# Mutational analysis of a minibinder against an SRPBCC family protein

The target, an SRPBCC family protein from Nocardiaceae, had the sequence MTVVKVQRSIDAPIEVVFDAYTDHAALALVPGIVSAAVVRPGDTEPNGLGAIREVNAGVTWFREEITAFDRPVLMEYRIRRSRPPLQHRLGRVEFESTSPDTTLITWTSEFDSSVRGIGFVFGPASKIIASAGFSWILKCLDDRIGS

The starting design, a 67-residue minibinder, had the sequence QPFDRDERRLLRRALLRIEDGGTVVSVTQTPNELTFTFFNKNNQITITIIDDPDAARALRRRRRRRR

In silico complex, binder last:
Amino acid sequence: MTVVKVQRSIDAPIEVVFDAYTDHAALALVPGIVSAAVVRPGDTEPNGLGAIREVNAGVTWFREEITAFDRPVLMEYRIRRSRPPLQHRLGRVEFESTSPDTTLITWTSEFDSSVRGIGFVFGPASKIIASAGFSWILKCLDDRIGS
Amino acid sequence: QPFDRDERRLLRRALLRIEDGGTVVSVTQTPNELTFTFFNKNNQITITIIDDPDAARALRRRRRRRR
């Protein structure tokens, strides 16, 4: 089992950071993401609990269900389908006010990096892609908020 | 080891490109954990990767050692 955890401090109030992060379609603004959409809206709000998002990053593609949504402190998700195939256990994003104008994001993903299948890349590549990918997404989020 | 030297160098380069103008404060690795800590202006970024041996690797380890 592999756990990737990325933390970033963003100079914005927690509600601003939570809203910006949980706007799933805005992932398409991240350079390197080809497209992103909510393909099924959530039960009570479009990006919330029960929402399904699809994210196409070119050689990788993910369909993810939002499985917990506690505004403004927590979102959890599960990768229900992906290319290449991945055994995903949990995606968890936590938000903490460290001051009225500063938020700490903690993005955790638990998956099996040892899963094998025909025609896909596993192990070290998945760890590097997740680590760099999460860092890049959070950097771009920070830039959008601060612009 | 979950990360060899080339994999750490690749990840470090990618992270430094993402955090243009940032400074790597620390890199620590144990057999199952790699942590990078970056500082860019007032932002601290911490990346922790925990790798638990897969079922195949764990099985090979048990068979070799005989416990």

The binder's third strand paired with the target strand running through V3, K5 and Q7, while its first helix lay against the target helix bearing I128, S131, A132 and W136. All structures and binding effects described here are computational predictions, not measurements. Each design was made from, and compared with, the best so far, termed the reference. Mutated residues belong to the binder, and their contact partners to the target.

1. D51W replaced a third-strand aspartate that hydrogen-bonded to target T2 and formed a salt bridge with K127. Benchmarked against the reference, the variant ranked about equally for predicted binding and was not kept. The tryptophan only grazed M1 and T2, and binder D52 lost its backbone bond to M1. A new backbone hydrogen bond from binder Q1 to K127 may have compensated.

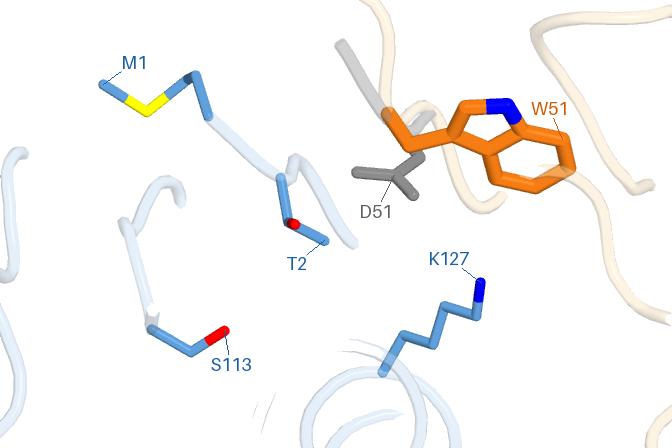
D51W near target M1, T2, S113 and K127, with the old side chain gray, the new one orange and target residues blue. Each close-up shows one of several predicted models, with close polar atoms joined by dashes; the text counts only contacts that most of the models share.

2. E7Q and L15V changed the first helix, where E7 rested on target I128 and L15 brushed S131, A132 and S135. I47L and I49V changed strand residues lying against V6 and against V4 and S131, respectively. The set was predicted to be strongly detrimental to binding and was discarded. The complex could not be modelled reliably, so neither the new contacts nor the responsible mutation could be identified.

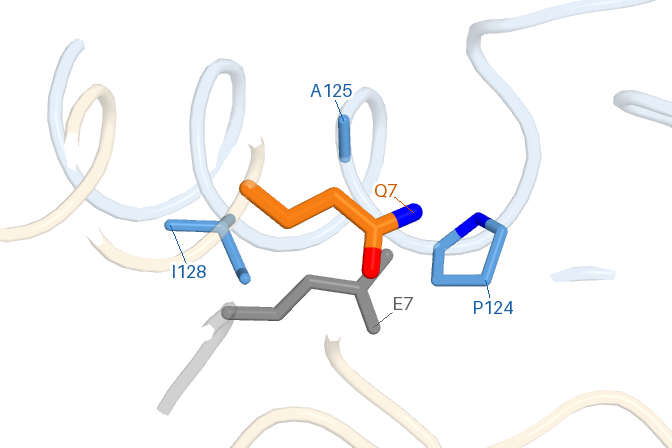
E7Q with target P124, A125 and I128.

3. D20P altered a loop residue with no stable target contact. In predicted binding, the advantage went to the variant, which became the reference. The proline also made no stable contact, and binder P2 lost its backbone bond to K127, so contacts did not explain the gain. Proline restricts the backbone and may have steadied the loop after the first helix.

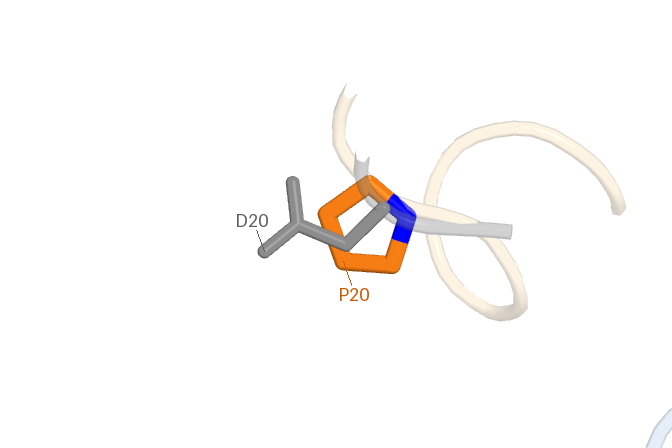
D20P, with no target residue close enough to be drawn.

4. I49E put a charge on the third strand, where isoleucine packed against target V4 and K127. The variant ranked below the reference for predicted binding and was dropped. The glutamate formed a salt bridge with K127, but the strand pairing slipped by two residues: binder Q44 replaced T46 opposite Q7, and T46 moved opposite K5. A carboxylate probably suited the nonpolar surface at V4 poorly.

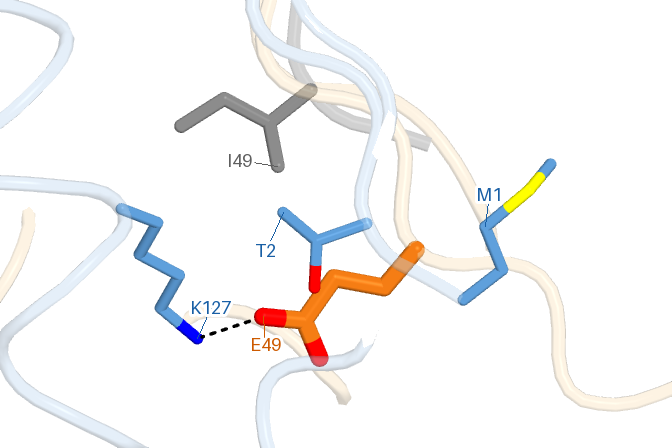
I49E with target M1, T2 and K127, the old binder laid onto the new pose.

5. I50V, D52G and R66A were introduced together. I50 packed on and paired with target V3, D52 paired with M1, and R66, in the second helix, had no lasting contact. The combination was predicted to be neutral for binding, and the reference stood. Both backbone hydrogen bonds survived, consistent with main-chain pairing that depends little on these side chains.

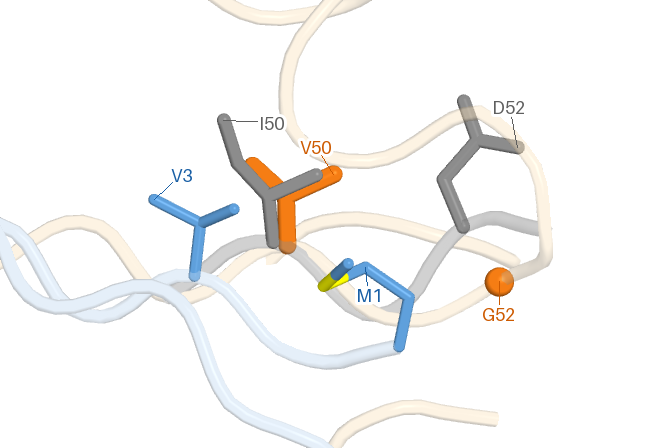
I50V and D52G with target M1 and V3.

6. F3Y added a hydroxyl to an N-terminal phenylalanine that lay against target K127. The binding prediction favored the reference by a wide margin, and the mutation was dropped. No reliable placement of the binder emerged, which left the cause of so large an effect uncertain.

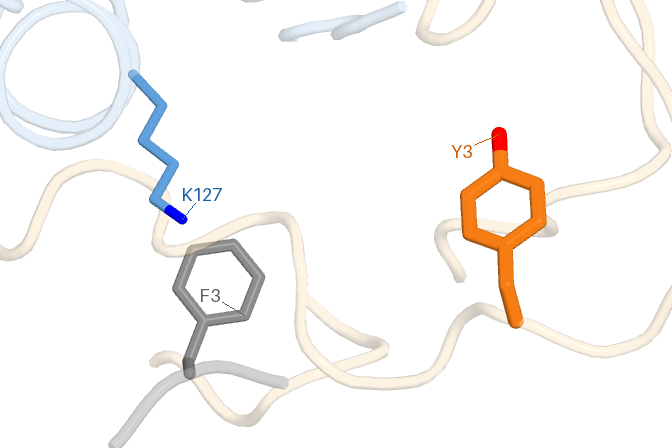
F3Y with target K127, the variant laid onto the earlier design's pose.

7. L59A shortened a second-helix leucine that only skimmed target V3 and E110. The variant ranked level with the reference for predicted binding and was not kept. The alanine had no stable contact, while hydrogen bonds appeared from binder P2 to K127 and from binder N43 to D142. The leucine had apparently contributed little.

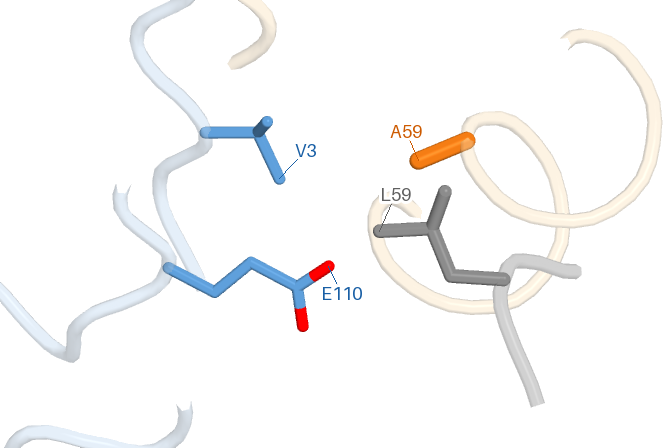
L59A with target V3 and E110, the old binder laid onto the new pose.

8. I18A trimmed a first-helix isoleucine that packed on target A132, S135, W136 and K139. It was predicted to be strongly beneficial for binding and gave the new reference. The alanine retained all but the K139 contact. Binder L11 now packed on I128 and L15 on S131 and A132, although F3 left K127. The bulky isoleucine had probably kept the two helices from settling together.

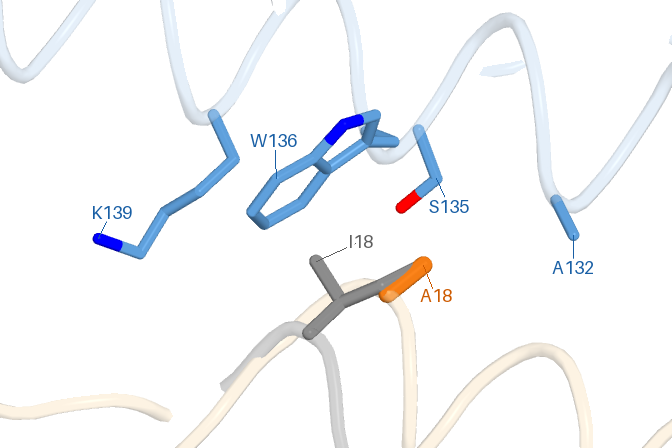
I18A with target A132, S135, W136 and K139.

9. E19L replaced a loop glutamate that formed a salt bridge with target R8 and touched K139. It came with the strand mutations N43H, I45V and I50V, at residues that hydrogen-bonded to D142, packed on R8 and lay along V3, respectively. Predicted binding favored the variant, and all four were carried forward. L19 packed on S135 and K139, H43 touched S9 and hydrogen-bonded to D11, and both valines preserved the earlier contacts. Binder P20, N40 and K41 also engaged K139, R8 and D142, respectively, while L10 drew away from I128. The broader coverage at this end of the site may have outweighed the lost salt bridge, but no single mutation could be credited.

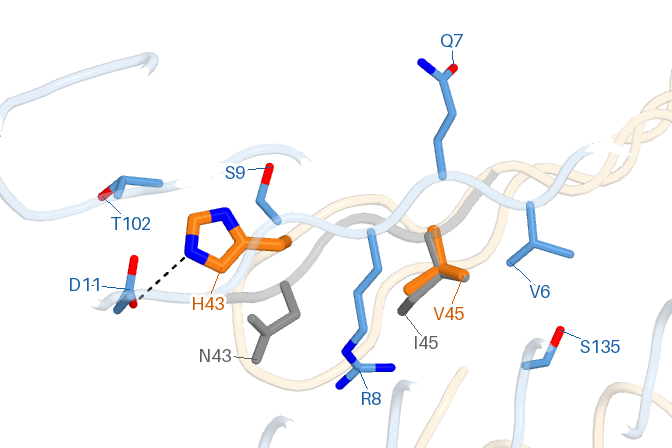
N43H and I45V with target V6, Q7, R8, S9, D11, T102 and S135.

10. A56V enlarged a second-helix alanine that scarcely reached target M1 and V3. The variant ranked equally with the reference for predicted binding and was not retained. The valine packed on both residues, but this small nonpolar addition seemed insufficient to matter.

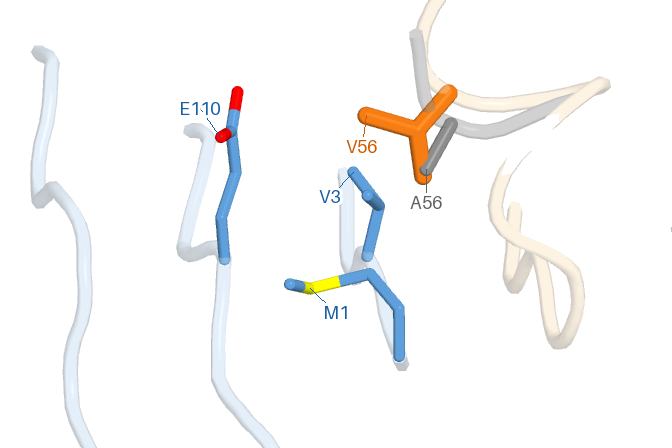
A56V with target M1, V3 and E110.

11. L59F placed an aromatic ring where leucine brushed target V3 and K5. It was predicted to be neutral for binding, and the reference was unchanged. The ring found no stable partner, although binder D51 gained packing on K127. As with alanine, the position seemed to lie too far from the target to contribute.

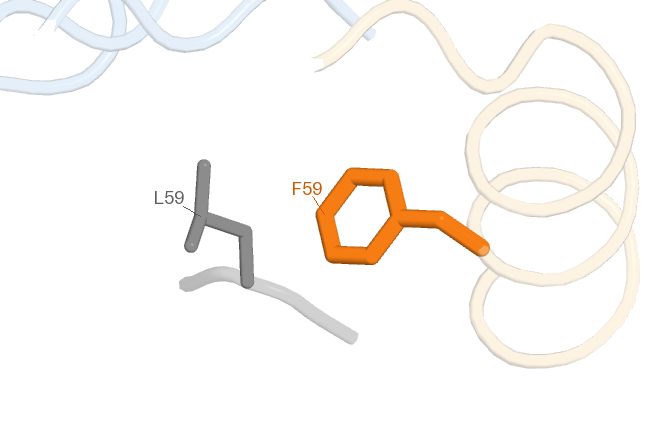
L59F, the old binder laid onto the new pose, with no target residue close enough to be drawn.

12. L10A shortened a first-helix leucine in marginal contact with target I128. The predicted binding comparison was a tie, and the leucine stayed. Alanine touched I128 just as lightly, suggesting a peripheral position.

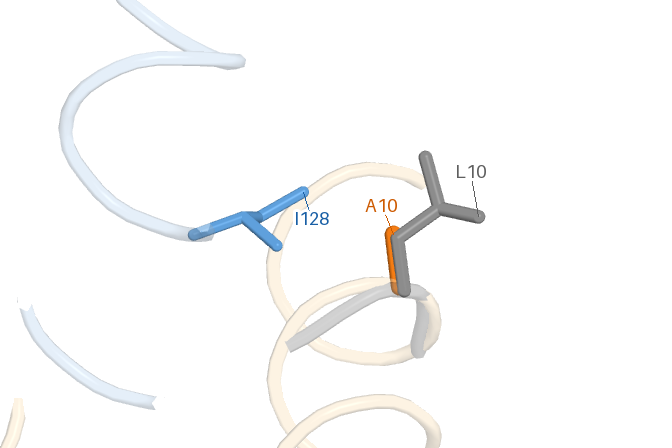
L10A with target I128.

13. A18V, T46I and V50I changed the helix residue facing target A132 and W136 and the strand residues paired with Q7 and V3. The variant ranked alongside the reference for predicted binding and was set aside. These contacts all persisted, though binder L19 lost S135. Position 18 thus appeared to accommodate valine, which is still smaller than the original isoleucine.

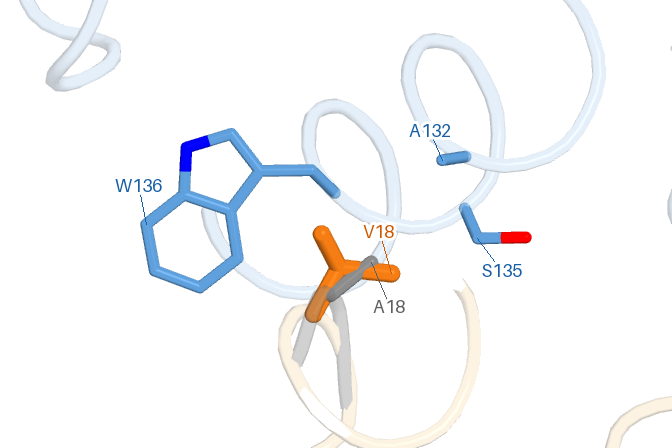
A18V with target A132, S135 and W136.

14. R63E reversed a charge on the second helix, where arginine formed a salt bridge with target E94 but lay near the positive R92. The mutation was predicted to be neutral for binding and was not kept. The glutamate sat near the negative E94, so one repulsion had probably been exchanged for another.

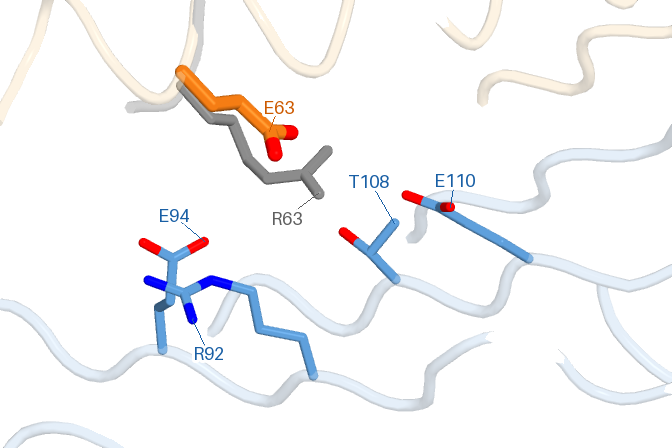
R63E with target R92, E94, T108 and E110.

15. H43S, I47S and D51W replaced strand residues that contacted target S9 and D11, packed on V6, and formed a salt bridge with K127, respectively. Predicted binding heavily favored the reference, which was retained. S43 hydrogen-bonded to the S9 backbone and S47 to S131, while W51 merely grazed M1. Binder L15 lost A132, and binder K41 lost D142. Because D51W had been tolerated in the starting design, the serines were the likelier cause, perhaps through lost packing, but neither was tested alone.

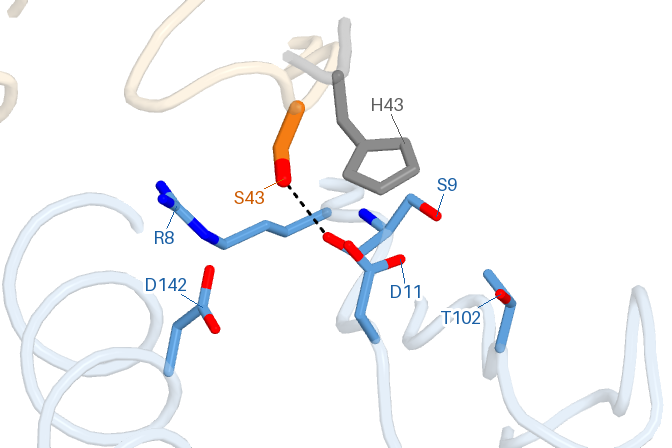
H43S with target R8, S9, D11, T102 and D142.

16. A56V, L59F and R63E were combined on the second helix, where A56 brushed target M1 and V3, L59 brushed V3 and K5, and R63 paired with E94 near R92. The variant ranked higher for predicted binding and became the reference. V56 packed on M1, T2, V3 and E110, F59 packed on V3 and K5, and E63 formed a salt bridge with K5 while remaining near E94. Binder T48 gave up its packing on K5. Each mutation had been neutral alone, which suggested that they cooperated to seat the helix against the target's sheet.

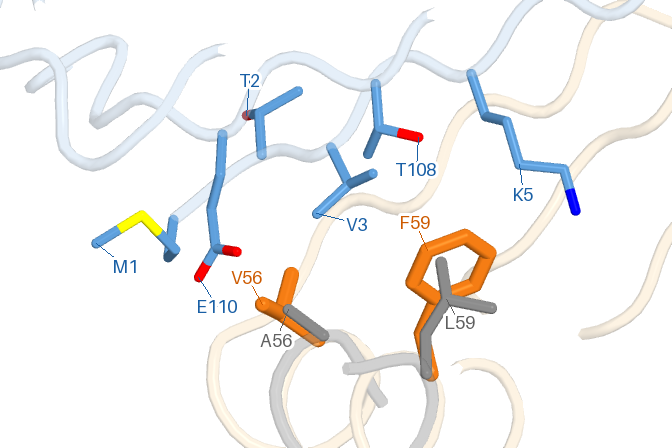
A56V and L59F with target M1, T2, V3, K5, T108 and E110.

17. Q44L, I47H, D51N and F59Y were made together. Q44 skimmed target Q7 to S9, I47 packed on V6, D51 engaged T2 and K127, and F59 lay on V3 and K5. The set was predicted to be strongly detrimental to binding and was discarded. L44 remained marginal, H47 and Y59 added hydrogen bonds to S135 and K5, respectively, and N51 kept T2 but lost K127. Packing also disappeared from binder L19 on S135, P20 on K139 and I49 on V4. A polar ring beside V6 may have disturbed the interface, although its effect was not isolated.

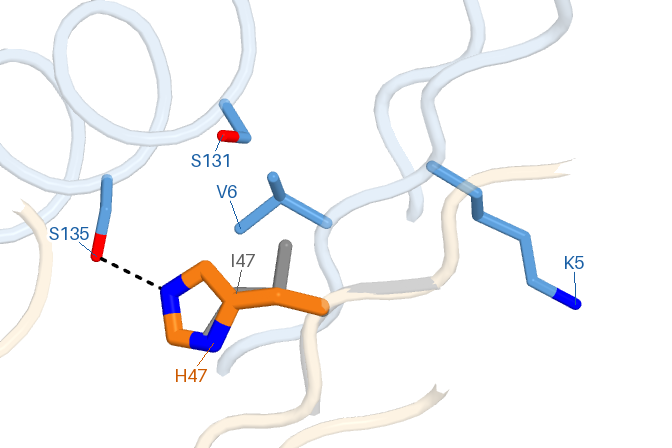
I47H with target K5, V6, S131 and S135.

Design 16 was the best overall, with a confidently modelled interface and far better predicted binding than the start. It carried I18A, E19L, D20P, N43H, I45V, I50V, A56V, L59F and R63E, giving the sequence QPFDRDERRLLRRALLRALPGGTVVSVTQTPNELTFTFFNKNHQVTITIVDDPDAVRAFRRRERRRR

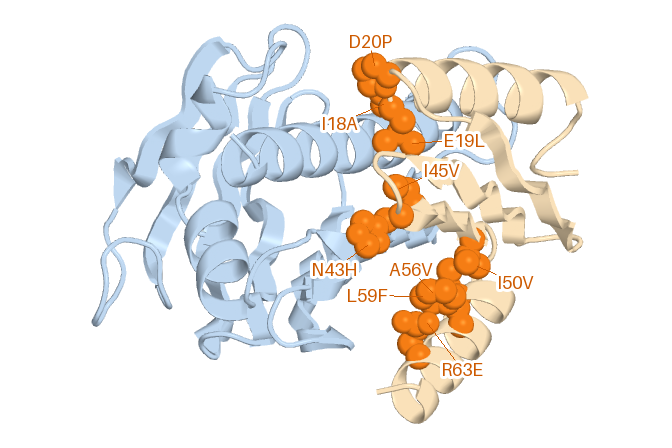
The final complex, with the target pale blue, the binder pale orange and side chains that differ from the start as orange spheres.

The predictions favored a binder whose strand paired with target M1, V3, K5 and Q7, with isoleucines at binder positions 47 and 49 covering V6 and V4. Against the target helix, they favored a small residue at position 18, facing A132 and W136, which let binder L11 and L15 pack closely. Proline was preferred at position 20. L19 and H43 belonged to a favorable set that extended the interface around target K139 and D11. On the second helix, nonpolar V56 and F59 over target V3 and acidic E63 beside K5 helped only in combination.

The predictions argued against isoleucine at binder position 18, glutamate at 49 and, with less structural evidence, tyrosine at 3. Polar residues at 47 also warranted caution, although they were tested only alongside other mutations. New hydrogen bonds or salt bridges did not rescue designs that gave up nonpolar packing along the paired strand.